# Side-chain replacements in an antibody Fv against pyocin activator protein PrtN

The site on pyocin activator protein PrtN from Sphingomonadales poses a problem of mixed chemistry. Its helices and a short connecting loop place acidic, basic and nonpolar side chains close together, so a binder must accommodate charges of both signs while displacing the water around them. Every structure and binding effect described here is a computational prediction, not a measurement.

Target sequence: MLIRKVEKFLRTHDMPATKFGRLAAHDPRFVLDLRMGRIPRPATEARTLRWMENYEAAARATETKELAPC

Starting Fv sequence: VH: EVQLVQSGAEVKKPGASVKVSCKASGYTFTDYYIHWVRQAPGQGLEWIGGIDPEDGETKYRQKFQGRVTMTADTSTSTVYMELSSLRSEDTAVYYCARGSYSSDDSDPEPGLAVWGQGTLVTVSS VL: DVQVTQSPSSLSASVGDRVTITCRSSQSLSEVISPYDLSWYLHKPGKAPQLLIYEASNRASGVPDRFSGSGSGTDFTLTISSLQPEDFATYYCMQNLFGRRTFGQGTKVEIK

The predicted pose of the binder on its target:
Amino acid sequence: MLIRKVEKFLRTHDMPATKFGRLAAHDPRFVLDLRMGRIPRPATEARTLRWMENYEAAARATETKELAPC
Amino acid sequence: EVQLVQSGAEVKKPGASVKVSCKASGYTFTDYYIHWVRQAPGQGLEWIGGIDPEDGETKYRQKFQGRVTMTADTSTSTVYMELSSLRSEDTAVYYCARGSYSSDDSDPEPGLAVWGQGTLVTVSS
Amino acid sequence: DVQVTQSPSSLSASVGDRVTITCRSSQSLSEVISPYDLSWYLHKPGKAPQLLIYEASNRASGVPDRFSGSGSGTDFTLTISSLQPEDFATYYCMQNLFGRRTFGQGTKVEIK
Repeated sequence: MLIRKVEKFLRTHDMPATKFGRLAAHDPRFVLDLRMGRIPRPATEARTLRWMENYEAAARATETKELAPC
Repeated sequence: EVQLVQSGAEVKKPGASVKVSCKASGYTFTDYYIHWVRQAPGQGLEWIGGIDPEDGETKYRQKFQGRVTMTADTSTSTVYMELSSLRSEDTAVYYCARGSYSSDDSDPEPGLAVWGQGTLVTVSS
Repeated sequence: DVQVTQSPSSLSASVGDRVTITCRSSQSLSEVISPYDLSWYLHKPGKAPQLLIYEASNRASGVPDRFSGSGSGTDFTLTISSLQPEDFATYYCMQNLFGRRTFGQGTKVEIK
């Protein structure tokens, strides 16, 4: 379920739920609504998952740059 | 009320391992990442890594990769950090600290607001 | 590893002085993906570190209003508007970037 993936993401990155909502979904209540049981539309879910994947990819790219600084 | 209580001081010889415990209380243990930070004498604070107690996933600073292992026991609400192949430069005070995430309807303050009391690990021949 | 550099390494000041400490990150924090997550800590010998400032500019609960933080991008400052005797400590910034934490080297503040 999306909420479980989002909660894991928030713990991992020390990210406030309202900040995630603003960045990933342009809705500061997005995570709160998921916690309250809202089921997102498939397109919204896909965009949110892709946003988290892009974030993780940026994290990996930053880590690689540190290991091999130019 | 929210507390992180660490195990007592340790004296070790080079090449040994040390395992420091951090017992959490006063909150839902699996809702927060636990970080480990150390300070060697005359040095600054150094992040070692952290663990997600919910699934046991870890992140380690590259410097410690291969020498550090963090584990969590949800039945006792305790996180462990084990550092192996100890050297004299590993002499330090080791702290656990709680991340700021919560699954509640309130956002906590980001940053490391809750710390254990510290555990002195001395590595000497 | 992201590098975080503090300056100065140490300073001496009198009670009542305004003190400014700077922190510079080697990696710019993107406003789109990873907005500013830099925090400031006070550390006294024999005690656990104390959170002063989170997200660059917000005072943590119970922290006196003489402490303030500012900055963005790669450059951040901690200001103590009127130094008190109890402010003798070492101060650290910490960057959280993609879940990894990096502390600055620390700034030792000595009070005459």

Binder residues carry the prefix VH or VL, and numbering runs sequentially along each chain instead of following an antibody scheme. Each candidate is built on the running best, initially the starting Fv, and compared with it.

## CDR-H3 and CDR-L3 at the target loop

The computed result for VH P110R is weaker binding than the starting Fv. This CDR-H3 proline rests against target P16, and arginine keeps that contact while VH Y33 gains one with target R11. The contacts do not explain the decline, although proline's rigid ring may help shape the loop.

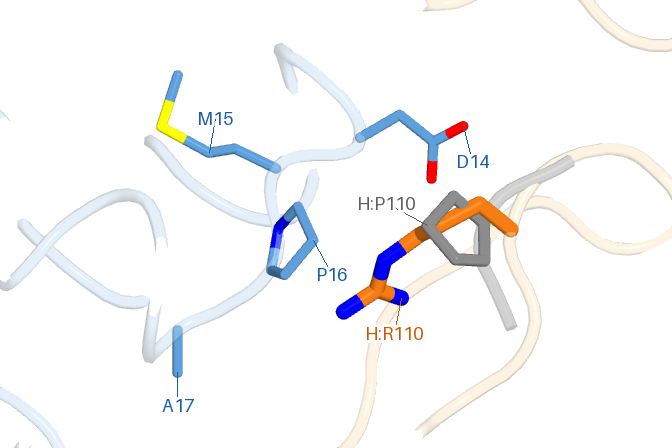
VH P110R beside target D14, M15, P16 and A17, with the old side chain gray, the new one orange and target residues blue. Each close-up shows one of several predicted models, with close polar atoms joined by dashes; the description keeps to bonds found in a majority of the models.

With VL R101I in place, predicted binding is stronger, and this candidate becomes the running best. The CDR-L3 arginine forms a salt bridge with target D14, whereas isoleucine makes no lasting target contact. The pose shifts: VH H35 now hydrogen-bonds to target D14, VH Y33 moves from target T12 to D14, and VH D52 loses target K8. The new arrangement around the aspartate may be worth more than the lost salt bridges.

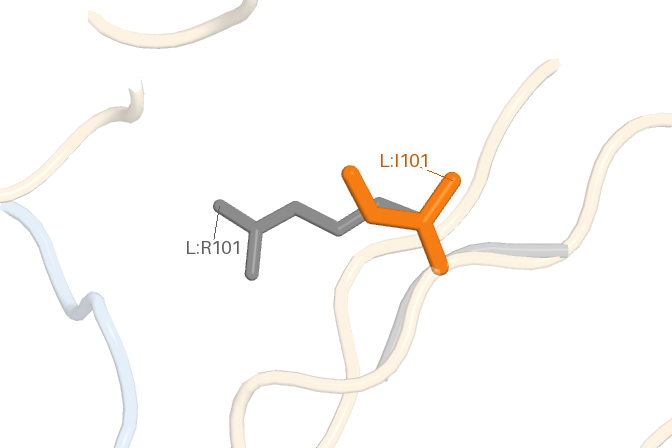
VL R101I, with the old binder laid onto the new pose and no target residue near enough to draw.

For VL N96D, the prediction is strongly unfavorable. In the running best, this CDR-L3 asparagine hydrogen-bonds to target D14. The variant cannot be placed reliably, so its contacts are unknown, but exchanging a hydrogen-bond donor for a negative charge beside an aspartate plausibly causes repulsion.

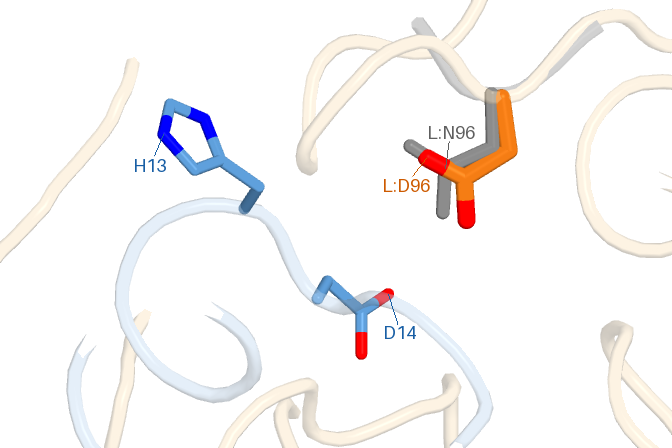
VL N96D laid onto the earlier design's pose, with target H13 and D14.

## Polar contacts around target R11 and D14

Under VH E54Q and VL R100N together, the interface is expected to weaken. In CDR-H2, glutamine keeps the glutamate's packing against target R11 and adds a hydrogen bond. In CDR-L3, asparagine gives up the arginine's salt bridge to target E63 and its contact with target L67, and the bond from VL N96 to target D14 also disappears. The VL losses may outweigh the VH gain, but neither replacement is tested alone.

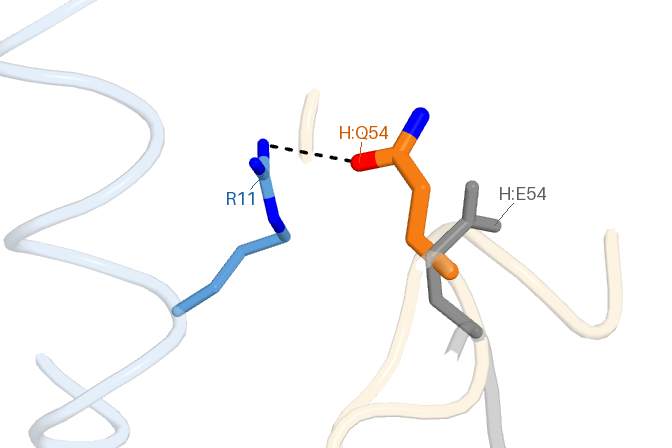
VH E54Q beside target R11.

Swapping in VL Y36V and VL N96R gives a weaker predicted binder. Neither tyrosine nor valine at the CDR-L1 position holds a target contact. Arginine turns the asparagine's hydrogen bond with target D14 into a salt bridge, while backbone bonds from VH T30 to target R11 and VL F98 to target Y55 are lost. A complementary charge is apparently not enough in this pairing.

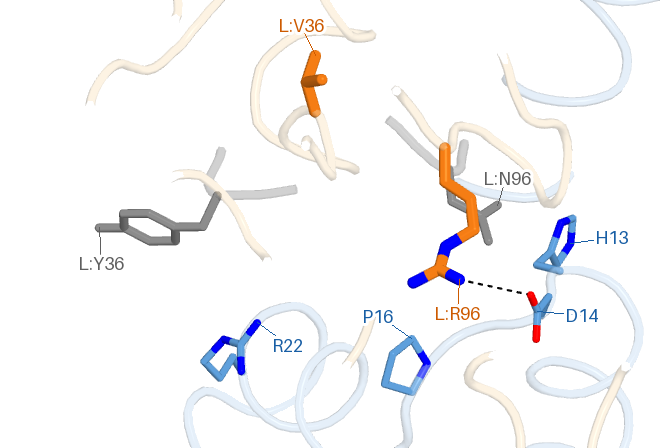
VL N96R and VL Y36V with target H13, D14, P16 and R22.

Computation gives weaker binding for VH S100Y with VL N96T. The CDR-H3 tyrosine simply repeats the serine's backbone hydrogen bond to target D14 and its packing against target P16. Threonine loses the asparagine's bond to target D14, perhaps because its reach is shorter. That loss is a plausible cause, though a cost from the bulky tyrosine cannot be excluded.

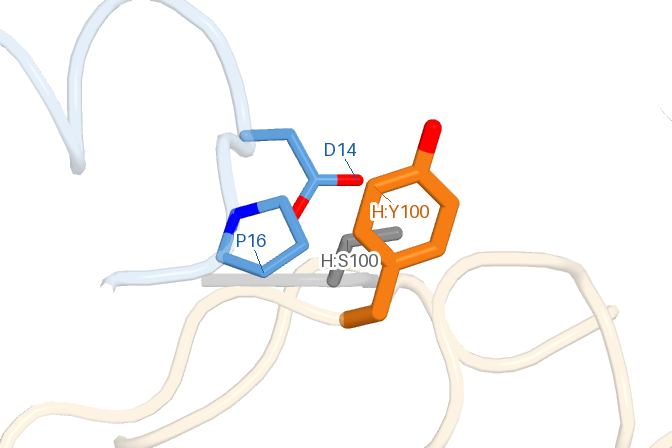
VH S100Y beside target D14 and P16.

## The CDR-L1 edge

With VL S34Q in place, modelled binding is about the same, and the running best is retained. Serine only grazes target K19 and L23, and glutamine grazes L23 alone. Such marginal contact fits a position with room for either polar side chain.

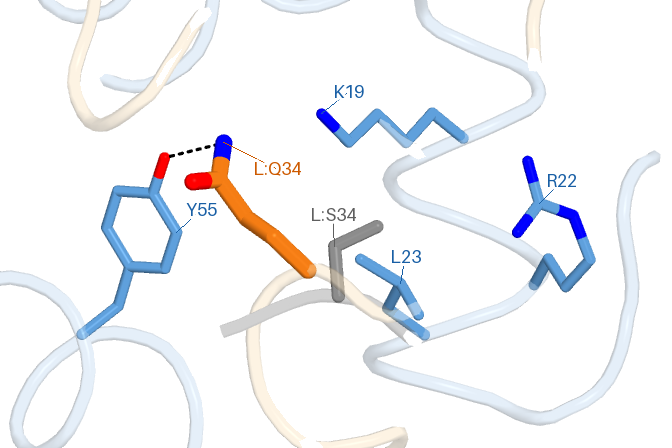
VL S34Q with target K19, R22, L23 and Y55.

## CDR-H3 against the N-terminal helix

The predicted effect of VH Y101K with VH S103D is strongly unfavorable. The tyrosine hydrogen-bonds to target E7, lies against target L10, R11 and D14, and bonds to D14 through its backbone, while the serine only brushes target R35. No dependable pose emerges for the variant. Losing the ring is the likelier cause, but the pair does not separate the two effects.

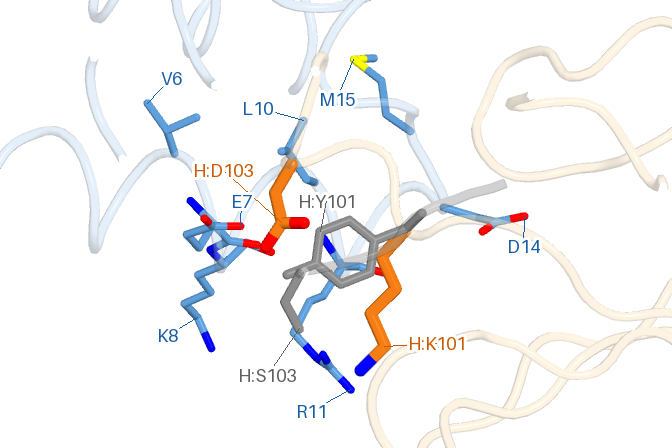
VH Y101K and VH S103D laid onto the earlier design's pose, near target E7, L10, R11 and D14.

Under VH Y101H alone, the modelled interface becomes weaker. Histidine makes only glancing contact with target L10, D14 and M15, and the tyrosine's bond to target E7 is gone. New salt bridges from CDR-H2 to target K8 and R11 do not compensate, which suggests that the site needs the larger ring, its hydroxyl, or both.

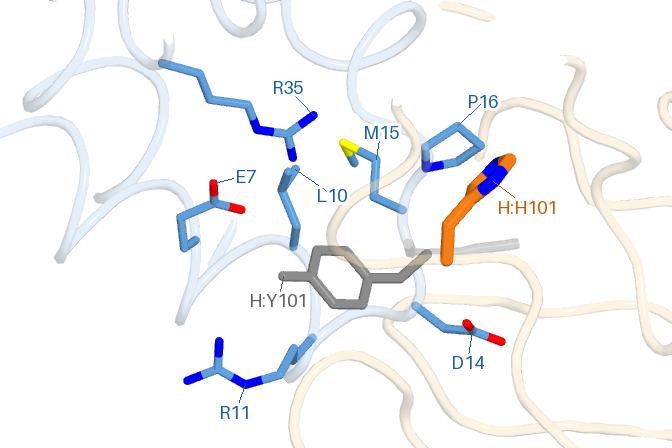
VH Y101H near target E7, L10, R11, D14 and M15.

## The surroundings of target R11 to D14

Swapping in VL G99E yields a far weaker predicted binder. This CDR-L3 glycine shares a backbone-to-backbone hydrogen bond with target H13, and the glutamate variant has no trustworthy placement. A side chain may obstruct that close approach, disturb the loop's conformation or bring negative charge too near target D14.

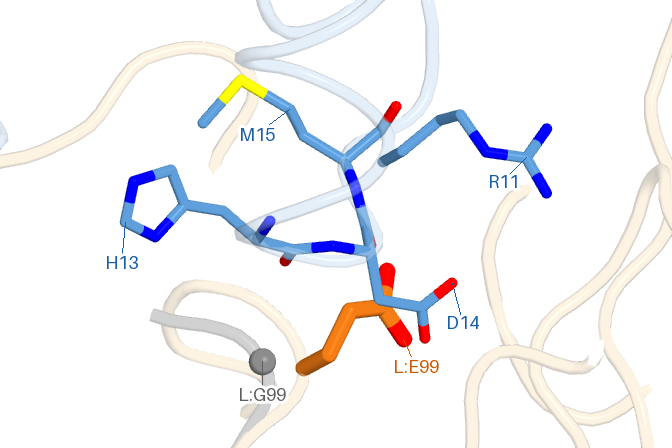
VL G99E laid onto the earlier design's pose, with target R11, H13, D14 and M15.

The computed outcome for VH H35P with VL Y36R is weaker binding. Proline removes the CDR-H1 histidine's hydrogen bond to target D14 and could also distort the backbone. The VL position has no stable target contact before or after, although an indirect effect of the arginine remains possible.

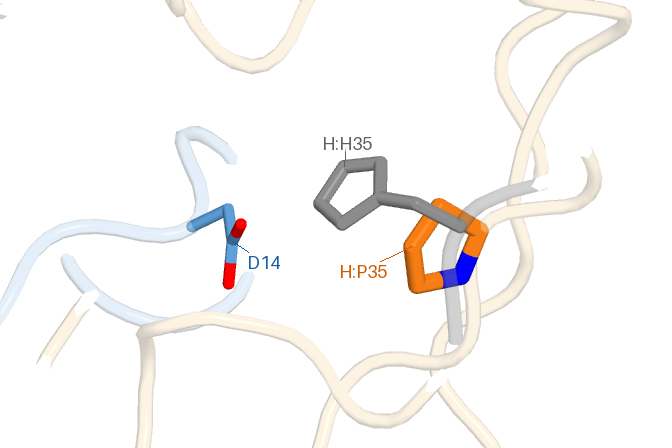
VH H35P beside target D14.

With VH D52S in place, predicted binding is stronger, and the replacement joins VL R101I in the running best. The CDR-H2 aspartate forms a salt bridge with target R11, which serine hardly reaches. VH D55 takes up that salt bridge, VH H35 adds packing against target D14, and VH K59 hydrogen-bonds to target H13. A small neutral residue may relieve charge crowding in this acidic loop and let its neighbors settle.

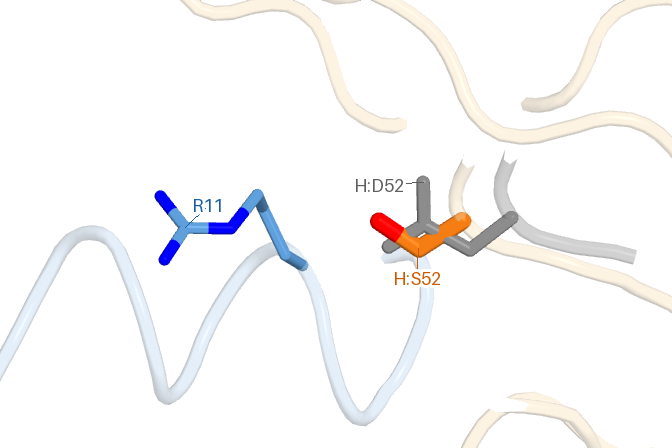
VH D52S beside target R11.

For VL V32Y with VL N96F, the predicted effect is unfavorable. The CDR-L1 tyrosine reaches target Y55 and A58, where valine has no consistent contact. Phenylalanine lies against target H13 and D14 but cannot supply the asparagine's hydrogen bond, and bonds from VH K59 to target T12 and H13 and from VL G99 to target H13 also vanish. Added packing seems a poor exchange for this polar network.

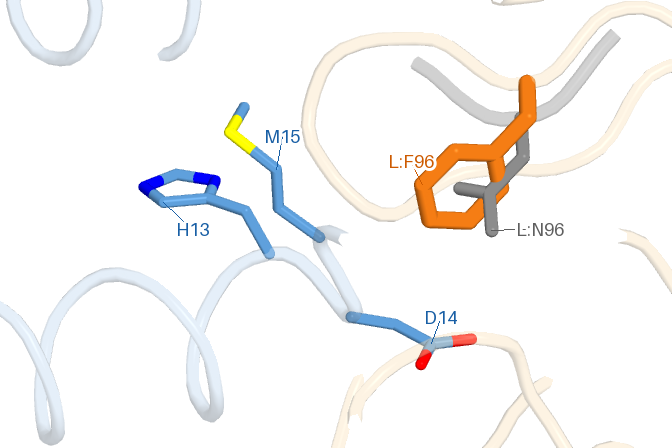
VL N96F with target H13, D14 and M15.

Under VL N96D, now on the background containing VH D52S, the interface is predicted to weaken. This time the variant can be placed, and its aspartate sits close to target D14 without the asparagine's hydrogen bond. The penalty is smaller than before, but the adjacent negative charges support the earlier inference of repulsion.

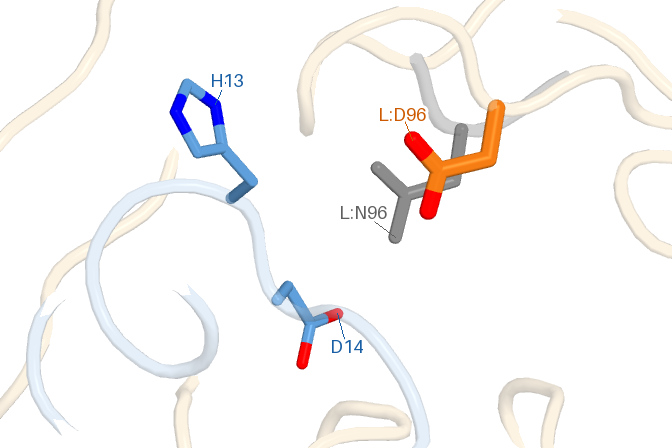
VL N96D beside target H13 and D14.

## The VH loops and the CDR-L1 edge

Swapping in VH Y101A leaves a far weaker binder in the model. Alanine retains contact with target D14 but loses the tyrosine's hydrogen bonds and its packing against target L10 and R11. VH S100 also loses target P16. As with histidine, a smaller side chain appears unable to span this surface.

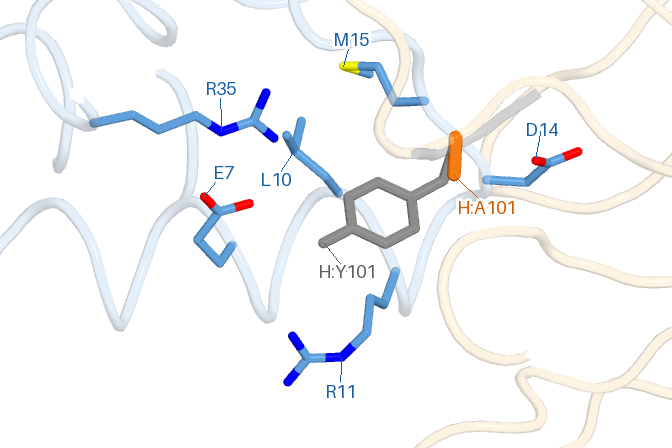
VH Y101A near target E7, L10, R11 and D14.

Computed binding for VH S52K with VH S103P is far weaker. Both positions keep their faint contacts, the first with target R11 and the second with target E7 and R35. However, VH E54 and VH D55 lose contacts with target R11, and VH H35 loses its packing against target D14. Lysine may compete with the target arginine for the loop's acids, or proline may strain CDR-H3.

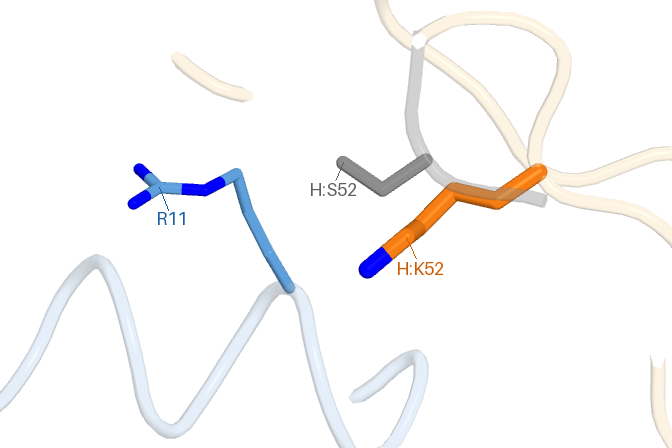
VH S52K beside target R11.

With VH Y33I and VL S34G in place, predicted binding is stronger, and both enter the running best. In CDR-H1, isoleucine fits against target R11 as well as D14, where tyrosine meets only D14. Glycine, like the serine it replaces, only skims the target, but neighboring VL P35 gains a backbone hydrogen bond to target K19 as VL D37 loses its salt bridge there. Broader packing or a more flexible CDR-L1 could account for the gain, and neither is isolated.

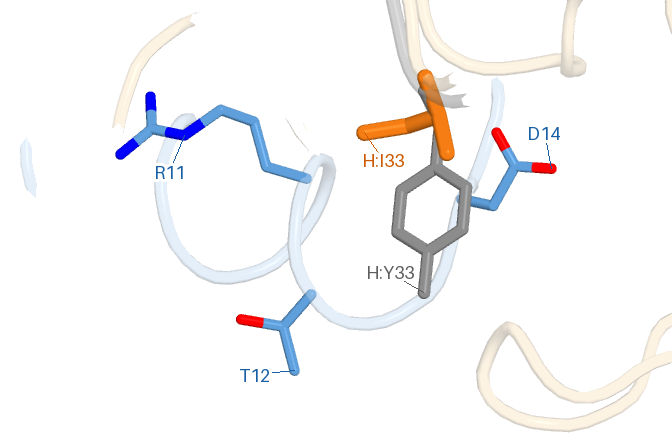
VH Y33I with target R11, T12 and D14.

## The whole interface

The best design of the series carries VH Y33I, VH D52S, VL S34G and VL R101I. It is predicted to bind far better than the starting Fv, and its interface is modelled with confidence.

Final Fv sequence: VH: EVQLVQSGAEVKKPGASVKVSCKASGYTFTDYIIHWVRQAPGQGLEWIGGISPEDGETKYRQKFQGRVTMTADTSTSTVYMELSSLRSEDTAVYYCARGSYSSDDSDPEPGLAVWGQGTLVTVSS VL: DVQVTQSPSSLSASVGDRVTITCRSSQSLSEVIGPYDLSWYLHKPGKAPQLLIYEASNRASGVPDRFSGSGSGTDFTLTISSLQPEDFATYYCMQNLFGRITFGQGTKVEIK

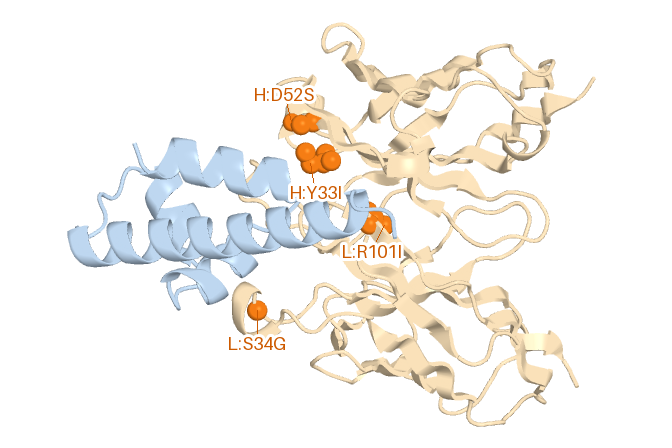
The whole final complex, with the target pale blue, the binder pale orange and side chains that differ from the start as orange spheres.

The predictions favor a binder that surrounds target D14 with hydrogen-bonding partners, namely asparagine at VL 96, histidine at VH 35 and the CDR-H3 backbone. A salt bridge to that aspartate is not required, and isoleucine is preferred to arginine at VL 101. They also favor tyrosine at VH 101, spanning target E7, L10 and R11, and glycine at VL 99 against the backbone of target H13. A small neutral side chain suits VH 52, leaving VH D55 and VH E57 to engage the basic patch of target K8 and R11. Isoleucine at VH 33 and glycine at VL 34 are supported only as a pair, and VL F98 covers target Y55, A58, A59 and T62 but is never varied.

The predictions argue against acids at VL 96 or VL 99, smaller side chains at VH 101, and arginine in place of VH P110. Less directly, the paired replacements caution against bulky residues at VL 96, lysine at VH 52 together with proline at VH 103, and giving up the salt bridge from VL R100 to target E63.